# An antibody against a DUF952 domain-containing protein

The target is a DUF952 domain-containing protein from Chytriomycetaceae.

Target sequence: MTSQFVYKILTTSQWPIDASKAFPTPIDERDNFVHLSTAVQAHRVASLFYSNEKTIIILTIPVANIKEGELVWEAPVHPAPIPGQEAAPPSTELYPHLYGKLTQELIGRVTEVSQNAEGKWEFTLE

Starting antibody, heavy chain (H:) and light chain (L:), each numbered sequentially: VH: EVQLQQSGAELVRPGALVKLSCKASGFTSTYHPIHWVKQRPEQGLELIGWIVIANGKTIYDPKFQDKASITADTSSNTAYLQLSSLTSEDTAVYYCARGGRSRLEYWGQGTTLTVSS VL: DIKMTQSPSSMSASLGESVTITCKASRDIEYAISWYQQKPWKSPKTLIYYTNRLADGVPSRFSGSGSGQDYSLTISSLESDDTATYYCLQVYSLLFTFGSGTKLELK

Backbone model:
Amino acid sequence: MTSQFVYKILTTSQWPIDASKAFPTPIDERDNFVHLSTAVQAHRVASLFYSNEKTIIILTIPVANIKEGELVWEAPVHPAPIPGQEAAPPSTELYPHLYGKLTQELIGRVTEVSQNAEGKWEFTLE
Amino acid sequence: EVQLQQSGAELVRPGALVKLSCKASGFTSTYHPIHWVKQRPEQGLELIGWIVIANGKTIYDPKFQDKASITADTSSNTAYLQLSSLTSEDTAVYYCARGGRSRLEYWGQGTTLTVSS
Amino acid sequence: DIKMTQSPSSMSASLGESVTITCKASRDIEYAISWYQQKPWKSPKTLIYYTNRLADGVPSRFSGSGSGQDYSLTISSLESDDTATYYCLQVYSLLFTFGSGTKLELK
Repeated sequence: MTSQFVYKILTTSQWPIDASKAFPTPIDERDNFVHLSTAVQAHRVASLFYSNEKTIIILTIPVANIKEGELVWEAPVHPAPIPGQEAAPPSTELYPHLYGKLTQELIGRVTEVSQNAEGKWEFTLE
Repeated sequence: EVQLQQSGAELVRPGALVKLSCKASGFTSTYHPIHWVKQRPEQGLELIGWIVIANGKTIYDPKFQDKASITADTSSNTAYLQLSSLTSEDTAVYYCARGGRSRLEYWGQGTTLTVSS
Repeated sequence: DIKMTQSPSSMSASLGESVTITCKASRDIEYAISWYQQKPWKSPKTLIYYTNRLADGVPSRFSGSGSGQDYSLTISSLESDDTATYYCLQVYSLLFTFGSGTKLELK
């Protein structure tokens, strides 16, 4: 079943996005595409890489807003694991990558979420 | 129709400089890297480096850092490979190829460079 | 830089047989390997990406496997059209590296 939405997680300092830049985060700049997630992947990404943030911004991006050919499903680019954190999922799982500029026109919804009292991310994505 | 269209064959002398081109057409994004690949006669494939046309970012194999200069023209959606101080070891077919992080999906037809005295 | 050691360098096989080509990476590349076929005077063509996924239009008699540092391409039910040179390519790092190639000839 093809997902209708993909998601981008930002810190509060990375939102609003800078219209002069194609890529909103340093790892997007490093890799030359915007890293995106499915709904299930977004929970994992928040837990693995955003545990030190009190609040994050989740951009809901309708796949229909992305130019054909700019959204590519690829293996994750994986740096060495951070000590004490769970290793990334097996590399056979594909992640959505935007080979293009992340612009306001792509964004369907902006959701601000905070960790709960237990330091866990609880949110529901479509 | 997507394609990579490479410039024609070159016959040059040792010590010269040559600039090969690779025009990308039919693609909706210029953020995919365009790779340059060298193949000497009856030899394997060697990656020289790549460029992202959209922003000009390049990466080179250290073996080619002093030999090759990769540039792009965003208005014509064209990548270039410039080779300097040519020797007989530079005689090869040069391919451009486009792909994401999982494969080189689209290939140009190749440009034959012959360095002959 | 990640070195890819490909073997054998050449082989001959008969129609209908199966052959296996191997590539060993100098480090764990986490399935980030693709395989290419190149026929004389032609550009390379993708066969397999991400270890075992077939590119569009590639027959299922081509298959890939492996993990960690060790990967292979298997071609079953060989056809005369399979005469070509085959290359592996690691795509784990931003600077991709080819194996040295395997020249396959059908008798």

Structures and outcomes alike are computed by models, so real binding may differ from what is described here.

## The second heavy-chain loop

Q: H:K57 uses its side chain to hydrogen-bond to the backbone of the target's E29 and R30. What happens with the replacement K57V?

A: Predicted affinity is much lower, and the starting antibody remains the best design so far. The model cannot place V57 reliably, so its new contacts are unknown. A likely reason is that valine has no polar group with which to replace lysine's hydrogen bonds.

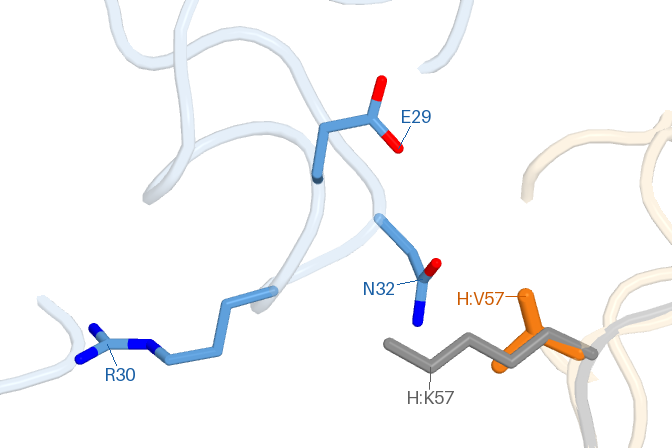
H:K57V laid onto the earlier design's pose, old side chain gray and new one orange, with the target's E29, R30 and N32 in blue. Only one of the repeated predictions is pictured each time, with dashes for its possible hydrogen bonds; some don't hold up in repeat predictions, and the text doesn't count them.

## The first heavy-chain loop and its partners

Q: H:Y31 packs against the target's A22, F23, Y99 and G100. Across the interface, L:Y50 packs on A75 and T92 and hydrogen-bonds to the backbone of S91. What does the variant H:Y31M + L:Y50E do?

A: It is expected to reduce affinity sharply, so neither replacement is kept. Neither new side chain gets a dependable position in the model. Both replacements remove an aromatic ring, which may be the trouble, but the pair cannot show which one matters more.

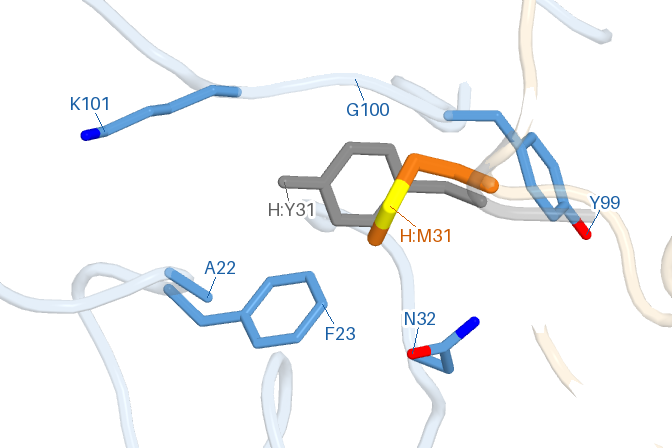
H:Y31M beside the target's A22, F23, N32, Y99, G100 and K101.

Q: Take H:Y31 alone, with the same packing against A22, F23, Y99 and G100. How does Y31K fare?

A: Much worse by prediction, and the best design so far is unchanged. The modelled position of K31 is too uncertain to read contacts from. Here a single replacement carries the whole effect. Lysine is long enough to reach the target, but it probably cannot stand in for a flat aromatic ring.

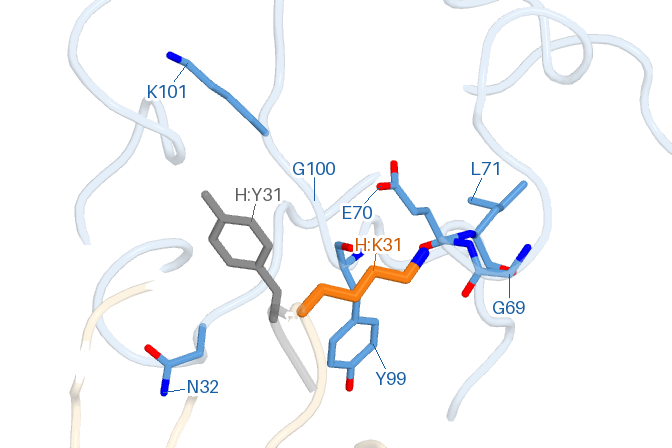
H:Y31K laid onto the earlier design's pose, with the target's N32, G69, E70, L71, Y99, G100 and K101.

Q: H:S29 is small and polar. It packs on the target's E70, and its side chain hydrogen-bonds to the backbone of Y99. What follows from S29E?

A: Predicted affinity is lower, though this is not a collapse, and serine stays. E29 makes only slight contact with G69 and E70, and the hydrogen bond to Y99 is gone. Glutamate is also negative, like the target's E70, so repulsion may add to the loss.

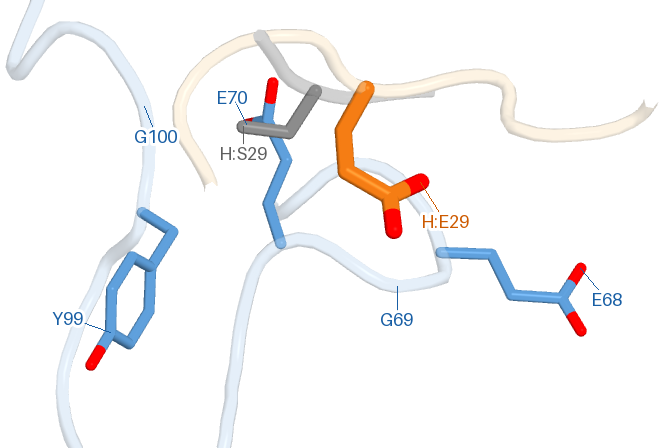
H:S29E near the target's E68, G69, E70, Y99 and G100.

Q: Suppose two positions change together, as H:S29D + H:K57L. S29 touches E70 and the backbone of Y99, while K57 bonds to the backbone of E29 and R30. What is the result?

A: This variant is expected to bind far more weakly, and it is set aside. Neither D29 nor L57 is placed with any certainty. Leucine, like valine, cannot make lysine's hydrogen bonds, which could account for much of the drop. What D29 contributes remains unseparated.

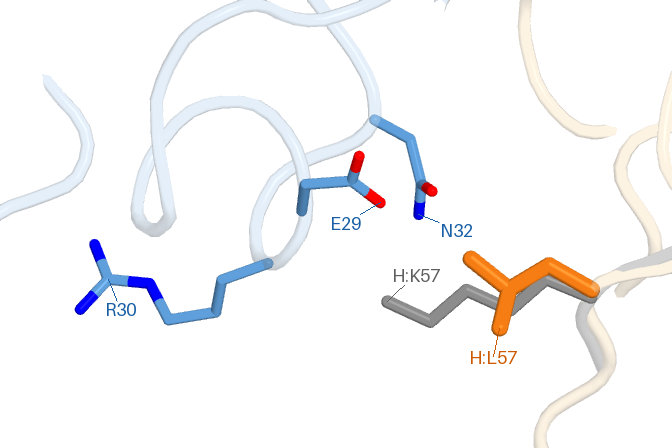
H:K57L laid onto the earlier design's pose, with the target's E29, R30 and N32.

Q: Now consider H:S29R + H:Y31W, which gives position 29 a positive charge and position 31 a larger aromatic ring. The old residues touch E70 and Y99 from position 29, and A22, F23, Y99 and G100 from position 31. Is the pair an improvement?

A: No, predicted affinity is lower, and both replacements are dropped. W31 keeps all of the tyrosine's packing and adds the target's K101, while L:L94 newly packs on D31. But R29 finds no lasting contact, and H:T28 loses its hydrogen bond to the backbone of E68. Those lost polar contacts may outweigh the added packing, though the pair does not say which replacement is to blame.

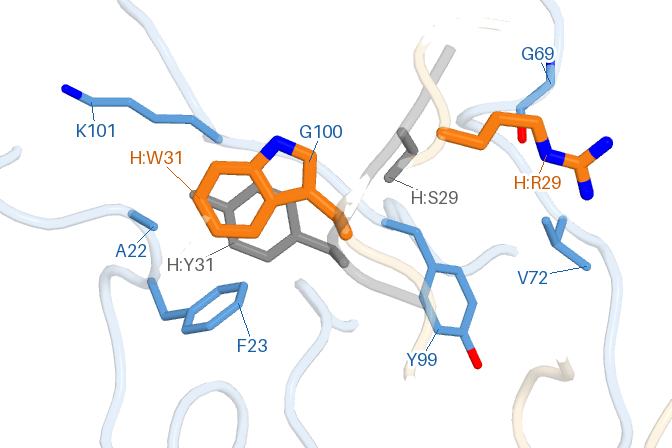
H:Y31W and H:S29R with the target's A22, F23, G69, V72, Y99, G100 and K101.

## The light-chain side

Q: L:Y50 packs on the target's A75 and T92 and hydrogen-bonds to the backbone of S91, while L:L94 only grazes R30. What does L:Y50I + L:L94Q change?

A: Predicted affinity is higher, so both replacements are carried forward. I50 still packs on A75 and T92 but gives up the bond to S91. Q94 gains a side-chain hydrogen bond to the backbone of R30, and H:Y31 now also packs on K101. Glutamine's polar group may be what helps, since leucine could not form that bond, but the two replacements are not tested apart.

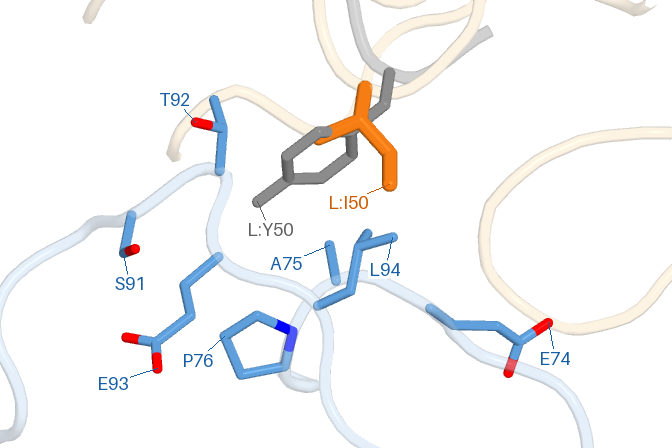
L:Y50I with the target's E74, A75, P76, S91, T92, E93 and L94.

Q: In this new best design so far, H:Y31 packs on A22, F23, Y99, G100 and K101, and L:E30 hydrogen-bonds to H78 and packs on P90. What about H:Y31D + L:E30S?

A: The variant is predicted to be much weaker, and both positions revert. The model settles on no believable placement for either new residue. Aspartate is small and charged, so it probably cannot fill the place of the tyrosine ring. Whether S30 adds to the harm is not resolved.

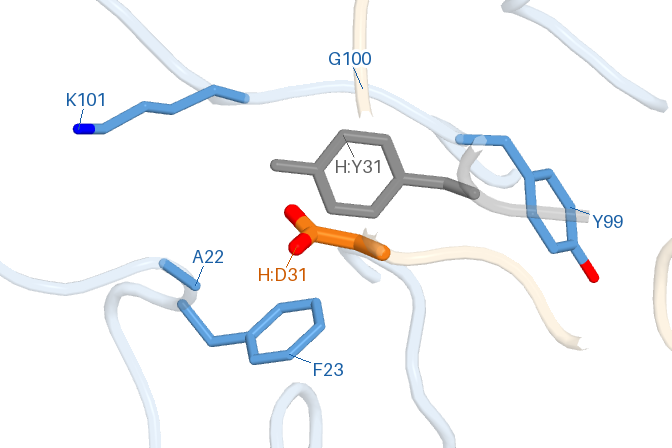
H:Y31D with the target's A22, F23, Y99, G100 and K101.

Q: L:R53 hydrogen-bonds to the backbone of the target's T92 and packs on L94. What does R53Y do in its place?

A: It is expected to enhance affinity, and Y53 joins the best design so far. The new tyrosine packs on A75 and P90 and bonds to the backbone of S91. The whole pose shifts, however: H:R101 moves against D31 and close to the like-charged R30, while H:T28 loses its bond to E68. An aromatic ring that can also hydrogen-bond may suit this spot, but the contacts do not fully explain the gain.

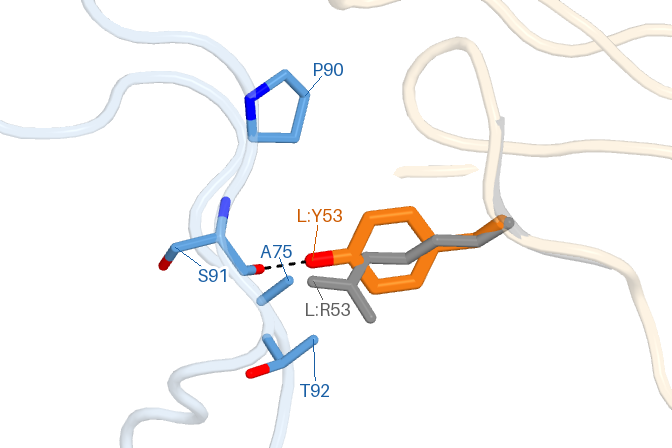
L:R53Y, with the old binder laid onto the new pose, beside the target's A75, P90, S91 and T92.

## The heavy-chain loops beside the target's strands

Q: H:H32 packs on the target's Y99, and H:S102 lies just within reach of V77. What comes of H:H32M + H:S102N?

A: Predicted affinity rises again, and both replacements are kept. M32 packs on V72 as well as Y99. N102 packs on E74 and A75, and its side chain hydrogen-bonds to the backbone of A75. The bonds from H:T28 to E68 and from H:K57 to R30 are also present, while H:R101 leaves D31. Asparagine's longer polar side chain may explain part of the gain, but the credit is shared.

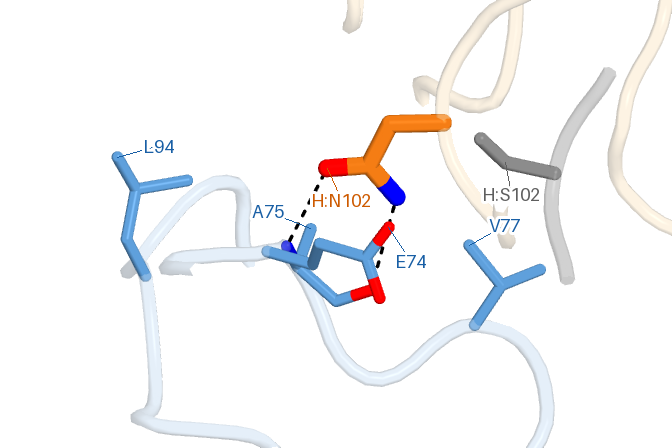
H:S102N with the target's E74, A75, V77 and L94.

Q: H:V52 packs on the target's N32, and L:Y53 now bonds to the backbone of T92 and packs on T92 and L94. How does H:V52F + L:Y53I compare?

A: Far worse by prediction, so valine and tyrosine stay. F52 does reach F23 in addition to N32, but I53 holds no stable contact, and H:N102 no longer packs on A75. Isoleucine's inability to hydrogen-bond through its side chain may be part of the cause. F52 cannot be judged separately.

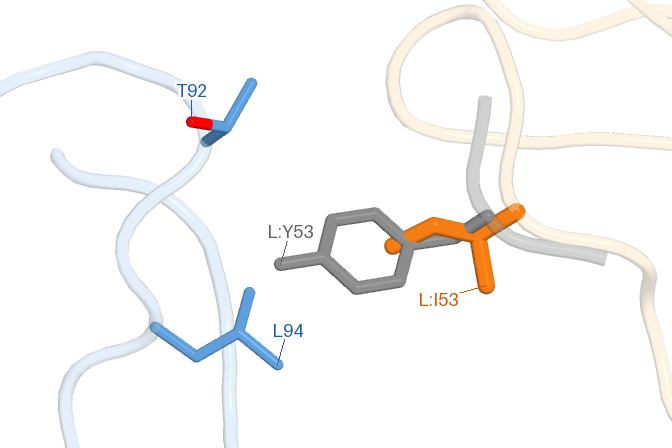
L:Y53I near the target's T92 and L94.

Q: H:T28 hydrogen-bonds through its side chain to the backbone of E68, and H:Y31 packs on A22, F23, Y99, G100 and K101. What does H:T28Y + H:Y31K do?

A: Predicted affinity falls steeply, and neither replacement is retained. Both new residues are left without a trustworthy position. Losing the ring at position 31 is a likely cause, since the same lysine did great harm alone in the starting antibody. The effect of Y28 is hidden behind it.

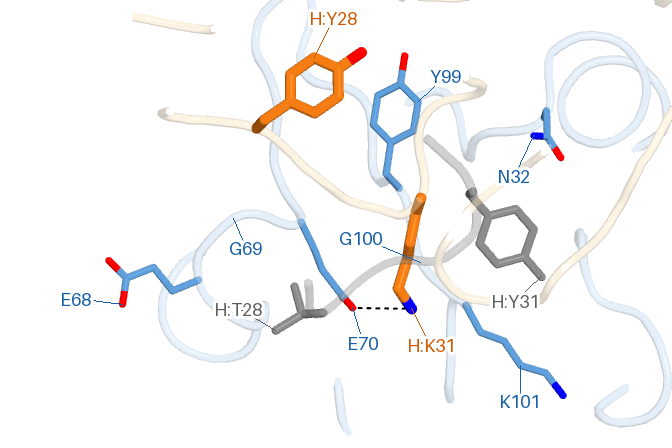
H:Y31K and H:T28Y with the target's N32, E68, G69, E70, Y99, G100 and K101.

Q: What if H:T28, with its bond to the backbone of E68, is changed alone, to T28M?

A: The variant is expected to reduce affinity, and threonine remains. M28 settles against nothing on the target, and the pose shifts. H:R101 and H:R103 gain salt bridges to D31 and E74, yet H:K57 loses its bond to R30. Methionine is bulkier and cannot make threonine's hydrogen bond, which may matter, but with so much moving the contacts give only a partial explanation.

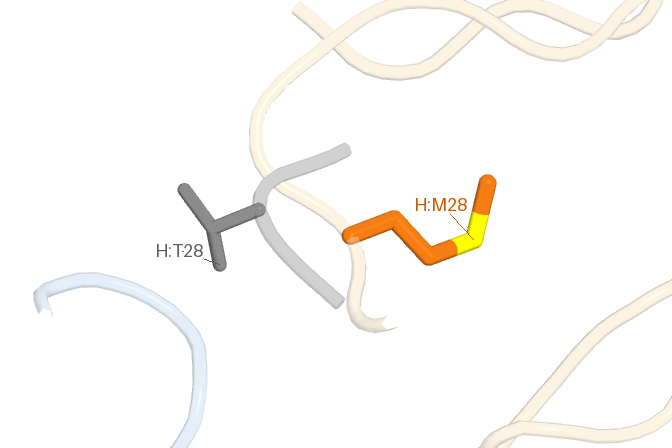
H:T28M, with the old binder laid onto the new pose; no target residue is close enough to be drawn.

Q: H:R101 packs on the target's F33 and V77, and its backbone hydrogen-bonds to E74 and Y99. Does R101K, which keeps the positive charge, preserve the binding?

A: It does not: predicted affinity is much lower, and arginine stays. K101 still packs on V77 and keeps the backbone bond to E74, but contact with F33 and Y99 is gone. Nearby, L:A32 and L:Y92 stop packing on V77. Charge alone therefore seems insufficient, and arginine's larger side chain may help hold the surrounding contacts.

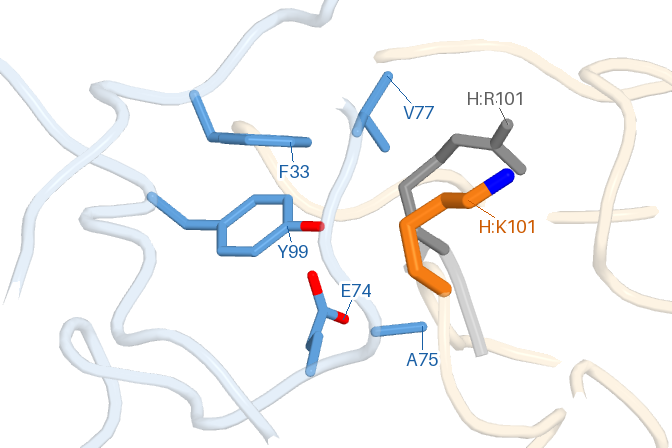
H:R101K with the target's F33, E74, A75, V77 and Y99.

Q: H:Y31 covers A22, F23, Y99, G100 and K101, and L:Y53 sits against T92 and L94 with a bond to the backbone of T92. What happens with H:Y31Q + L:Y53M?

A: This variant, too, is predicted to be far weaker, and both tyrosines are kept. Q31 packs only on Y99, and M53 has no persistent contact. Glutamine and methionine both lack a ring, a plausible reason for the lost packing, though the two effects cannot be divided.

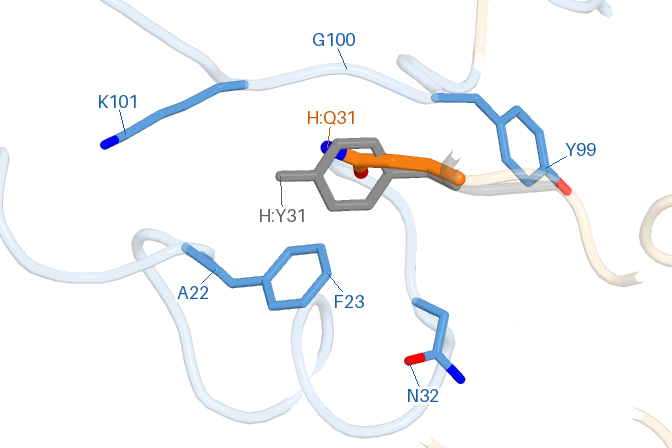
H:Y31Q with the target's A22, F23, N32, Y99, G100 and K101.

Q: H:T28 bonds to the backbone of E68, and L:Y53 bonds to the backbone of T92 while packing on T92 and L94. What does H:T28A + L:Y53R do?

A: Predicted affinity is essentially unchanged, so the best design so far stands. A28 packs on G69, and its backbone hydrogen-bonds to K67. R53 keeps the bond to T92 and the packing on L94. These contacts may compensate for what is lost, but a small cost at one position could be hiding a small benefit at the other.

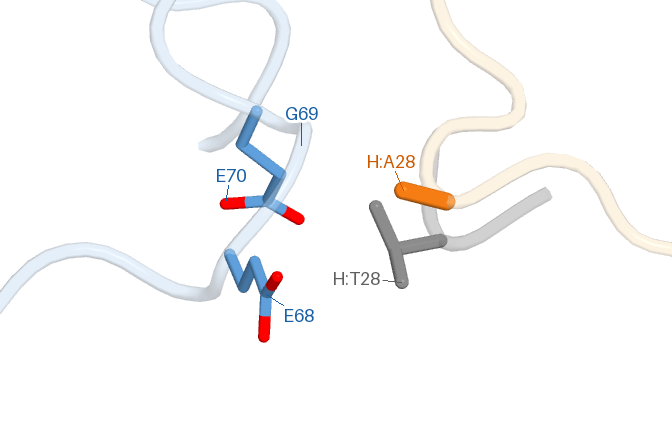
H:T28A with the target's E68, G69 and E70.

## The whole interface

The overall best is the variant that added H:H32M + H:S102N to the earlier L:Y50I, L:L94Q and L:R53Y. Its predicted affinity is far higher than that of the starting antibody.

Final sequence: VH: EVQLQQSGAELVRPGALVKLSCKASGFTSTYMPIHWVKQRPEQGLELIGWIVIANGKTIYDPKFQDKASITADTSSNTAYLQLSSLTSEDTAVYYCARGGRNRLEYWGQGTTLTVSS VL: DIKMTQSPSSMSASLGESVTITCKASRDIEYAISWYQQKPWKSPKTLIYITNYLADGVPSRFSGSGSGQDYSLTISSLESDDTATYYCLQVYSQLFTFGSGTKLELK

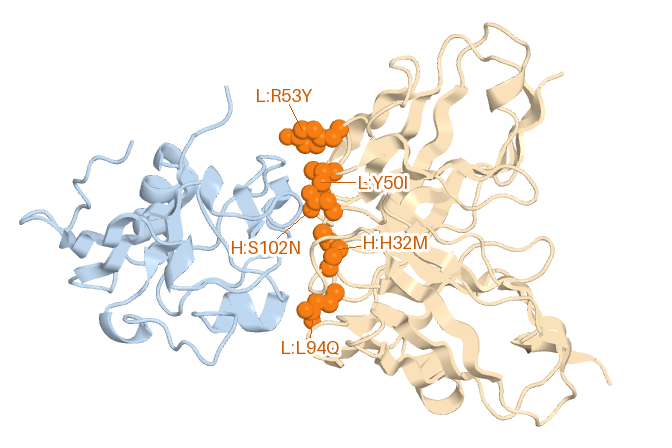
The whole final complex, target pale blue and binder pale orange, with the side chains that differ from the start as orange spheres.

## What this target wants from a binder

The predictions favor an aromatic residue at H:31, against the target's A22, F23, Y99, G100 and K101. Lysine fails there alone, and methionine, aspartate and glutamine fail in pairs. Tryptophan keeps the packing, but its only test came with S29R, so it remains open.

At H:57 they favor lysine, which can hydrogen-bond to the backbone around E29 and R30; greasy valine and leucine are best avoided. At H:29 a small polar serine looks best. Glutamate is worse there, and aspartate and arginine appear only in losing pairs. H:28 favors threonine over methionine, while alanine is unresolved. H:101 favors arginine, and even lysine is a poor substitute.

Methionine at H:32 and asparagine at H:102 are favored as a pair, beside V72, Y99, E74 and A75. So are isoleucine at L:50 and glutamine at L:94, near A75, T92 and R30. At L:53, tyrosine improved on arginine when tested alone, though arginine later held level alongside T28A. Isoleucine and methionine lost contact there, in variants that also changed the heavy chain.

Overall, the predictions favor a ring in the patch around Y99, side chains that can hydrogen-bond to exposed backbone, and caution about placing negative charge near E70.